Side-chain replacements in a minibinder against an NAD-dependent epimerase/dehydratase domain

The target, an NAD-dependent epimerase/dehydratase domain-containing protein from Protostomia: MPFSHVHNGPPHPSNYGYSFAKRLIDVQNRAYHDQHSRLYTSVIPCNVFGPHDNFNPSASHVIPGLMRKLYDLIKDGNTEDIVFTVLGTGKPLRQFIYSIDLAKLFIWVLREYNSVDPIILSVDESQEVTIAQAAEALAKAFDFKGKIVFDTSAADGQYKKTASNTKLRKFLPDFRFTPFEDAIKETVEWYKKNYDKARN

The starting minibinder, 87 residues long: MDDEFEFDFDDDDDDEELGDPFVAFFLFMFDLRRKLRRNLSPESEEELAEVLAEALMAIMRDPGLSPEERSRQMAEPIRLLLSLFNR

Backbone model:
Amino acid sequence: MPFSHVHNGPPHPSNYGYSFAKRLIDVQNRAYHDQHSRLYTSVIPCNVFGPHDNFNPSASHVIPGLMRKLYDLIKDGNTEDIVFTVLGTGKPLRQFIYSIDLAKLFIWVLREYNSVDPIILSVDESQEVTIAQAAEALAKAFDFKGKIVFDTSAADGQYKKTASNTKLRKFLPDFRFTPFEDAIKETVEWYKKNYDKARN
Amino acid sequence: MDDEFEFDFDDDDDDEELGDPFVAFFLFMFDLRRKLRRNLSPESEEELAEVLAEALMAIMRDPGLSPEERSRQMAEPIRLLLSLFNR
């Protein structure tokens, strides 16, 4: 469903490369299946985070970027006068999936999903969090003593980028995603222990 | 058929804060599924998921990989994990 209209009309210019690539990949999957009697599928994960991420701020991924920024502020002393600045209003909503949950879904796709049609691997829509909630979860996990400030002079990204996991839920109505705050806590503990080795 | 709603997603996905909706993985699923048919203990399933998660993050968050290279590299960690847990 997230790509349904790419085949029916002109997409926005920024989406043109993605629309073409998806159609080409879909054709390749079907052709390869027909020629080799092998079933291939495409999976579309939402925003993943977790241990072993790339924490370089220039990589533009929200969770690891914010995590590194906050840790760099406090690693030499966690005091009440530190200010953790988050760009934008903090109001945009995002779906984030813990990497271990994504891996479990990959294993399920390999064992049980018998279709060449793409499937979205995302948390439920009701489990969206704001950027502010993500920053607060990070601050809690680091036991941050200072203050979070939102720099509203910086532009927000899209307010909401929602993917439907309806197909996934038809197959796996009872799959339990790791609660966001727990996944953040586990990732922060990994990051503190592995900071020197991490991709920064 | 699905005319009750069609989510009017604005498919303008140049925002890097969301996952790439066109990321596709070519999985050789037919052969791998036969090897992973045995039920695993909960402990073994968790261990499998942890090792796979590490491999997925390494590949998905490597900015030097093209989409095709990313898809190709995904097959190797899955194959290794299946060999460890199919016995």

The site includes a target helix running from Ser99 to Glu112, a strand around Val43, and loop residues such as His52, Asp53 and His61. The starting binder lays its second helix across this surface. All structures and binding outcomes here are computational estimates, and none has been measured.

1. What happens to affinity when D10E enters the starting design, our initial running best? Predicted affinity holds steady. Neither aspartate nor the longer glutamate keeps a lasting contact from this binder loop, although the binder moves a little and its Leu36 reaches target Leu110. The starting design stays.

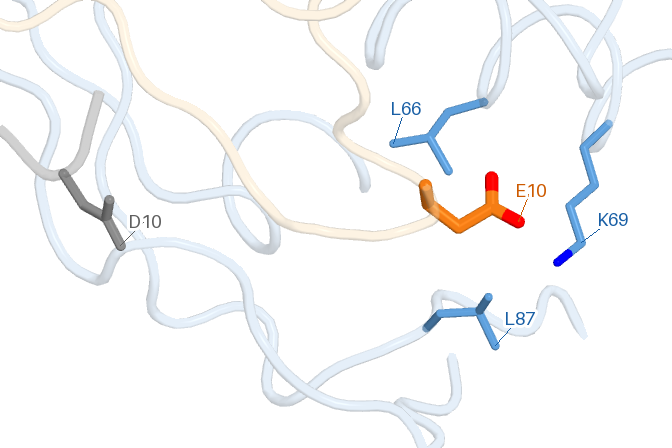
D10E with target Leu66, Lys69 and Leu87, the old binder overlaid on the new pose; in close-ups the old side chain is gray, the new one orange and target residues blue. These views use one predicted model apiece and draw its polar contacts as dashes; the description keeps to bonds found in a majority of the models.

2. How does A53P affect recognition of the target? Modelled recognition suffers, and the replacement is dropped. Proline keeps alanine's contacts with target Ser99 and Ile100 and adds Ala103, but the binder resettles, trading contacts that include the salt bridge from its Glu46 to target Lys104. Proline lacks a backbone NH, so it may strain the second helix.

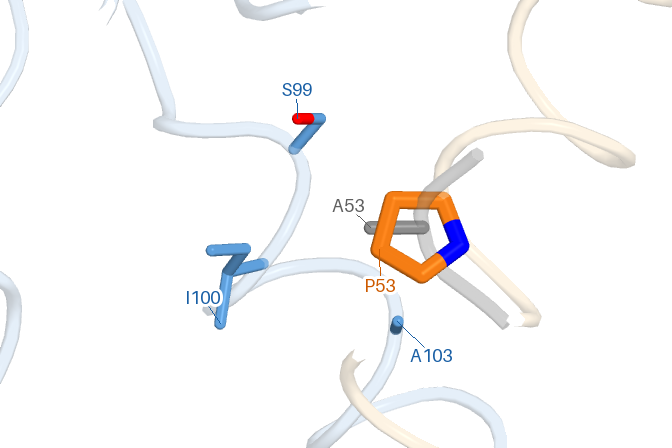
A53P with target Ser99, Ile100 and Ala103.

3. In which direction do D13Q, F22L and M57W together shift affinity? Sharply downward, by prediction: the variant cannot be placed reliably and is discarded. Binder loop residues Asp13 and Phe22 have little or no contact to lose, whereas Met57, in the second helix, nestles among target Val48, Phe49, His52, Asp53 and Ser99. Tryptophan may be too bulky there, though this step cannot single it out.

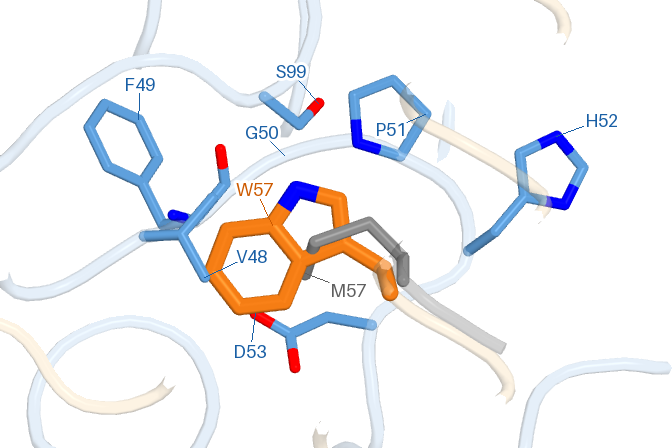
M57W overlaid on the earlier pose, with target Val48, Phe49, His52, Asp53 and Ser99.

4. What becomes of affinity with D11E, E17R and A24K? Computed affinity falls, so the starting design stays. Binder loop positions 11 and 17 hold no lasting contact before or after, and lysine loses the faint touch of Ala24 on target Val43. The binder sits differently, but these contacts do not explain the loss.

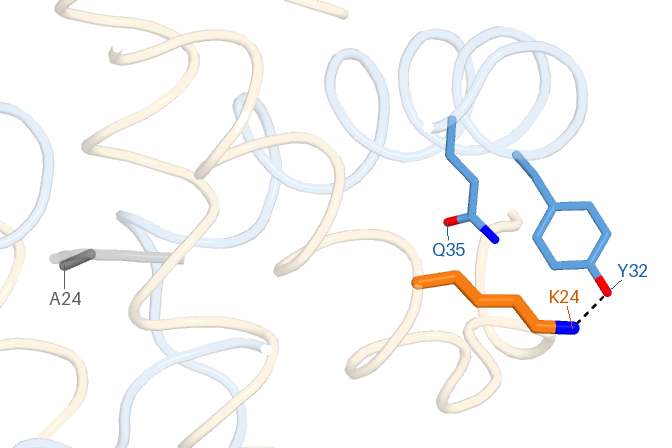
A24K with target Tyr32 and Gln35, the old binder overlaid on the new pose.

5. What does M57Y alone do to recognition? Predicted recognition suffers badly, with no dependable binding arrangement, and tyrosine is rejected. Flexible methionine can follow the surface around target Val48, Phe49 and Ser99, while a broad, rigid ring probably cannot. That would also fit the tryptophan variant in step 3.

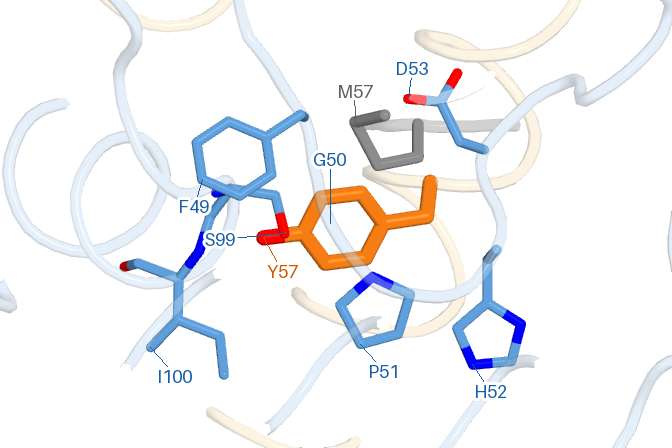
M57Y overlaid on the earlier pose, with target Phe49, Gly50, His52, Asp53 and Ser99.

6. Which way would you expect L52I to move affinity? Neither way; predicted affinity is about unchanged. From the binder's second helix, isoleucine leans on target Ala103 and Ile107 just as leucine does. This greasy patch seems to accept either shape, and the running best keeps leucine.

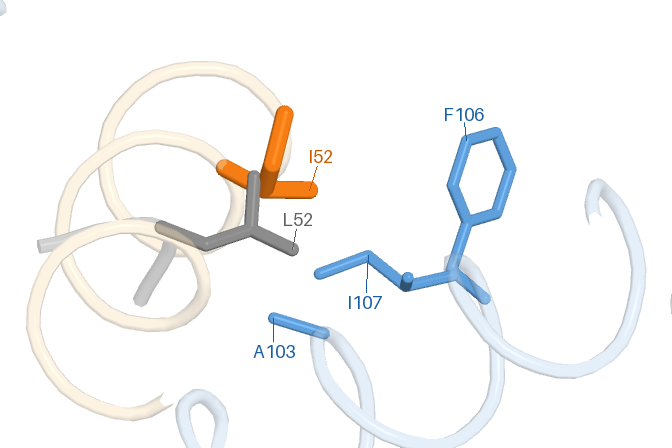
L52I with target Ala103, Phe106 and Ile107.

7. What happens to affinity with A53N? It holds steady in the model, and alanine stays. Asparagine still meets target Ser99 and Ile100, and adds hydrogen bonds to Ser99 and the Pro51 backbone. Meanwhile binder Ala58 loses its backbone bond to target Arg199, and binder Met60 leaves target Pro45. Gains and losses may cancel, especially since polar groups must shed water to pair up.

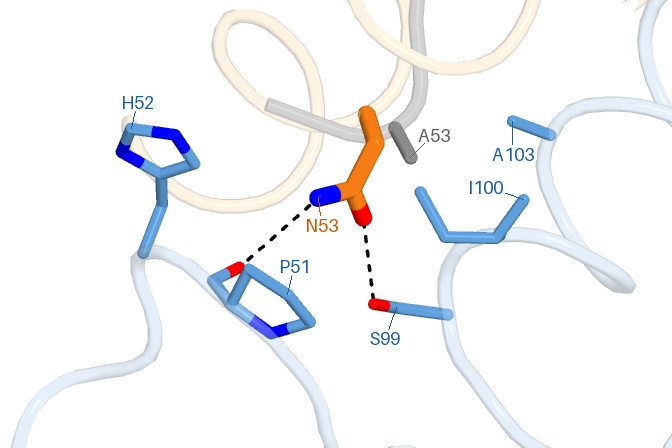
A53N with target Pro51, His52, Ser99 and Ile100.

8. How does D2M bear on recognition? Computed recognition looks essentially the same. Near the binder's N-terminus, neither residue engages the target consistently. Elsewhere binder Glu45 gains a salt bridge to target Arg111 and binder Met60 slips off target Pro45. The replacement is not kept.

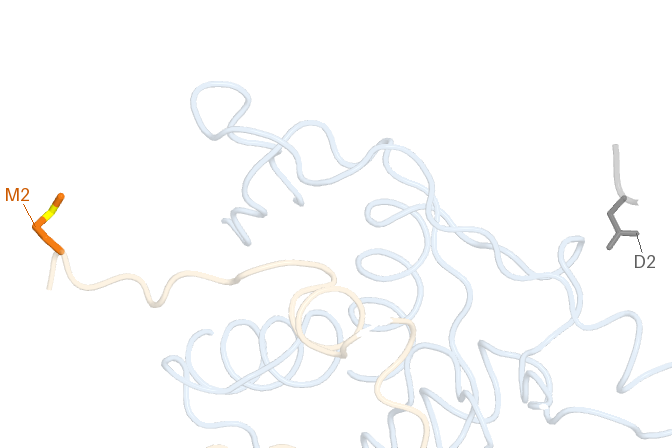
D2M, the old binder overlaid on the new pose, with no target residue near enough to draw.

9. In which direction do L18F, F28I and A53L take affinity? Steeply downward in the prediction, with no trustworthy placement, so all are discarded. In the running best, loop residue Leu18 rests against target Arg94, strand residue Phe28 grazes target Tyr40, and Ala53 faces target Ser99 and Ile100. Larger side chains at 18 or 53 might crowd the interface, but similarly sized asparagine is tolerated at 53, and the cause stays open.

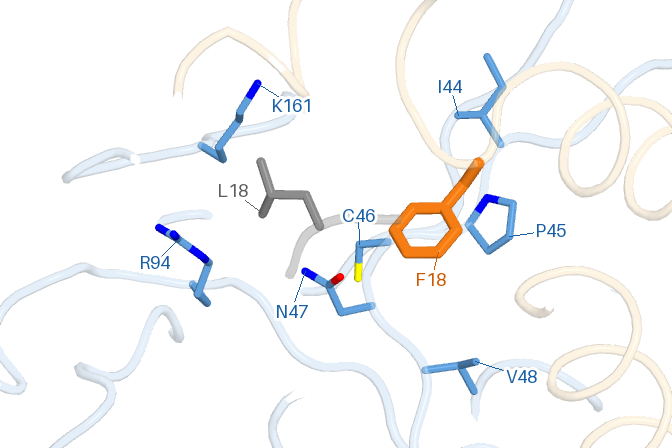
L18F overlaid on the earlier pose, with target Ile44, Asn47, Arg94 and Lys161.

10. What happens to affinity when L18D, P21G and M57L arrive together? Predicted affinity rises, and this becomes the running best. Binder Asp18 exchanges leucine's contact with target Arg94 for a salt bridge to Lys161. Gly21 forms a backbone hydrogen bond to target Asn47, where proline had no steady partner, and neighbouring Gly19 and Asp20 engage target His61 and Val62. Leu57 keeps target Val48, Phe49, Asp53 and Ser99, adds Gly50, and gives up His52 and Arg199. A more pliable loop and a compact aliphatic side chain could both help, but no replacement can claim the credit alone.

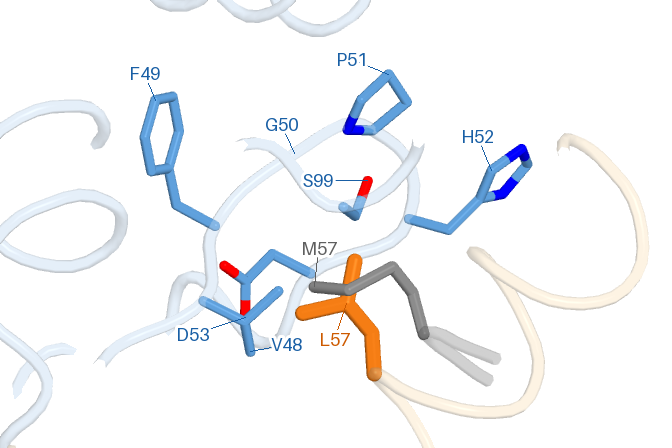
M57L with target Val48, Phe49, Gly50, Asp53 and Ser99.

11. What does A49V do for recognition? Modelled recognition improves, and valine joins the running best. In the binder's second helix, alanine touches target Lys104, while valine also reaches Ile100, plausibly covering more nonpolar surface. As the binder adjusts, its Leu27 meets target Val109 and its Arg37 pairs with target Glu112, although the salt bridge from its Glu46 to target Lys104 goes.

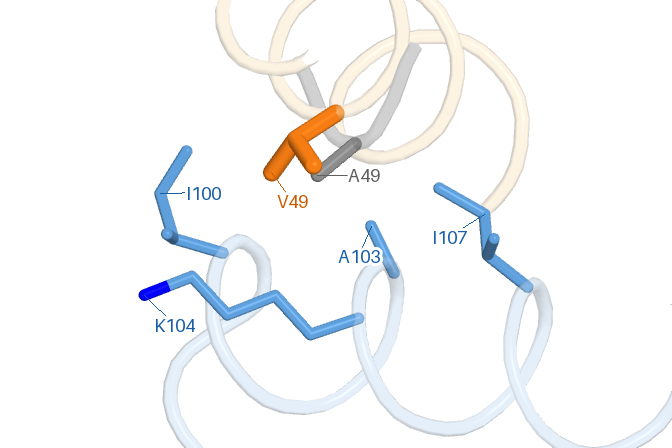
A49V with target Ile100, Ala103, Lys104 and Ile107.

12. Which way does D20S shift affinity? Neither way; computed affinity barely changes. Binder Asp20 lies against target Asn47 and forms a salt bridge with Arg94, and serine keeps neither contact. That loop salt bridge apparently adds little, perhaps because water competes for the charges. The running best retains aspartate.

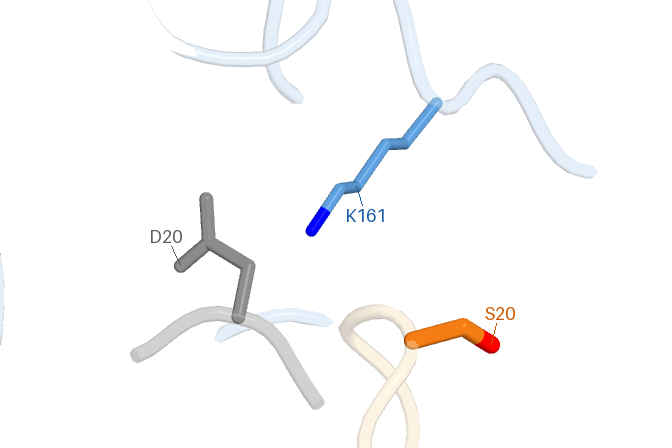
D20S with target Lys161, the old binder overlaid on the new pose.

13. What happens to affinity with D20S, F22S and L56Y combined? Predicted affinity falls, the binder adopts another arrangement, and the set is dropped. Ser20 again has no steady partner. Binder Phe22 lies against target Tyr18 and Ile44, whereas serine only brushes Val43 and Ile44. In the second helix, Tyr56 keeps leucine's contacts with target Leu102 and Phe106 but swaps Ala103 for Val48. Since D20S alone is neutral, suspicion falls on the lost ring at 22, the added bulk at 56, or both.

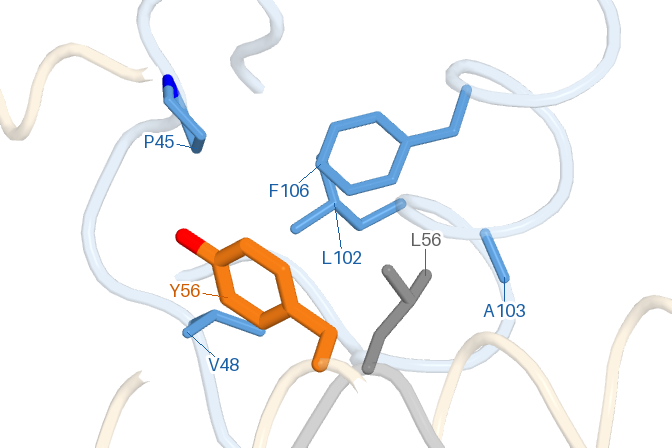
L56Y with target Val48, Leu102, Ala103 and Phe106.

14. How does recognition respond to F9R, D20S and R61H? It suffers in the model, and none is kept. Binder loop position 9 has no lasting contact either way, and Ser20 again lets go of the target. Arg61, in the second helix, forms a salt bridge with target Asp53 and hydrogen bonds to His61 and the Val48 backbone. Histidine stays close and bonds to Asp53 and Asn54, but without the salt bridge. Arginine's reach and charge probably matter, though that replacement is not tested alone.

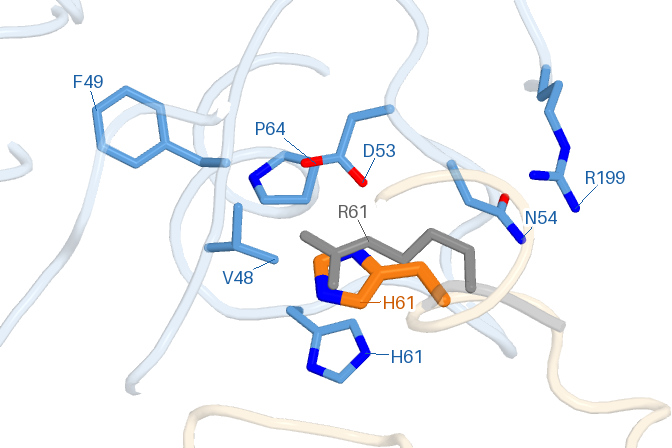
R61H with target Val48, Asp53, Asn54 and His61.

15. Where would you expect F22E, G64T and M74E to send affinity? Far downward, by computation; no credible complex emerges, and the running best stands. Binder Gly64 is a loop residue without a steady partner. Phe22, however, covers target Tyr18 and Ile44, and Met74 in the third helix covers target Phe106 and Leu110. Glutamate against either nonpolar patch is likely costly, though the shares cannot be separated.

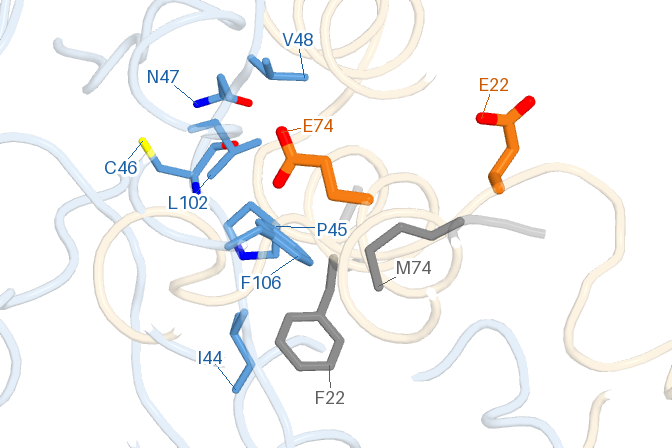
F22E and M74E overlaid on the earlier pose, with target Ile44, Pro45, Leu102 and Phe106.

16. What happens to affinity with D15Y, A24Y and R61V? Predicted affinity falls a long way, and the set is rejected. In the binder's loop, Tyr15 finds target Ala163 where aspartate had no partner, and Tyr24 meets target His61 where alanine skimmed Val43 and Ile44. Val61 still touches target Asn54 and His61 but loses arginine's salt bridge and hydrogen bonds. Binder Phe25 also loses its backbone pairing with target Val43. The new nonpolar contacts seem a poor exchange for these polar ones.

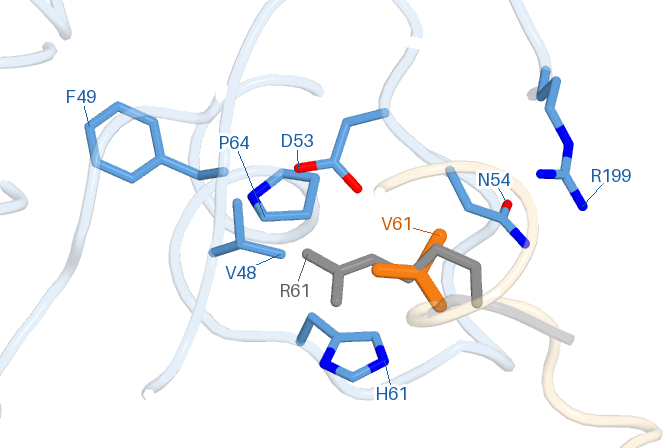
R61V with target Val48, Asp53, Asn54 and His61.

The overall best comes from step 11 and carries L18D, P21G, A49V and M57L. It is predicted to bind far better than the start, with a confidently modelled interface.

Its sequence: MDDEFEFDFDDDDDDEEDGDGFVAFFLFMFDLRRKLRRNLSPESEEELVEVLAEALLAIMRDPGLSPEERSRQMAEPIRLLLSLFNR

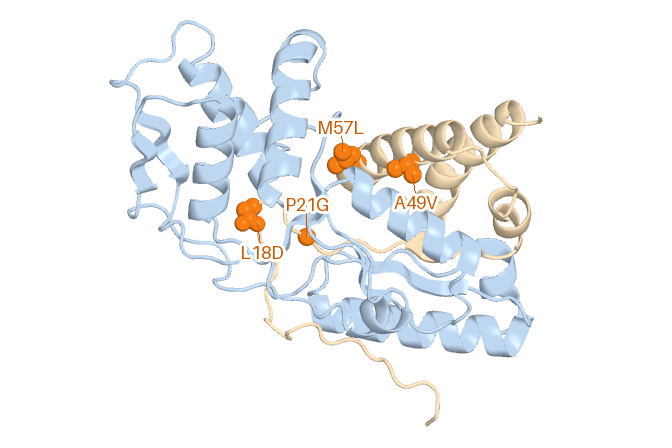
The whole final complex, target pale blue and binder pale orange, with side chains that differ from the start as orange spheres.

So what does this target want? The predictions favor aliphatic side chains along the binder's second helix: valine at 49 against target Ile100 and Lys104, leucine or isoleucine at 52 against Ala103 and Ile107, and leucine at 56 and 57 against Phe106 and the Val48–Phe49 region. Alanine suffices at 53, and arginine at 61 suits target Asp53.

Outside that helix, the favored design pairs the backbones of binder Phe25 and Leu27 with target Val43 and Thr41, keeps nonpolar Phe22 and Met74, and sets Arg33, Arg37 and Glu45 around target Arg111 and Glu112. Asp18 and Gly21 are supported only as a package with Leu57, while the charge at 20 looks dispensable.

The predictions argue against proline at 53 and large aromatic rings at 57. Less certainly, because the replacements come in groups, they also disfavor tyrosine at 56, polar or charged residues at 22 and 74, and shorter side chains at 61.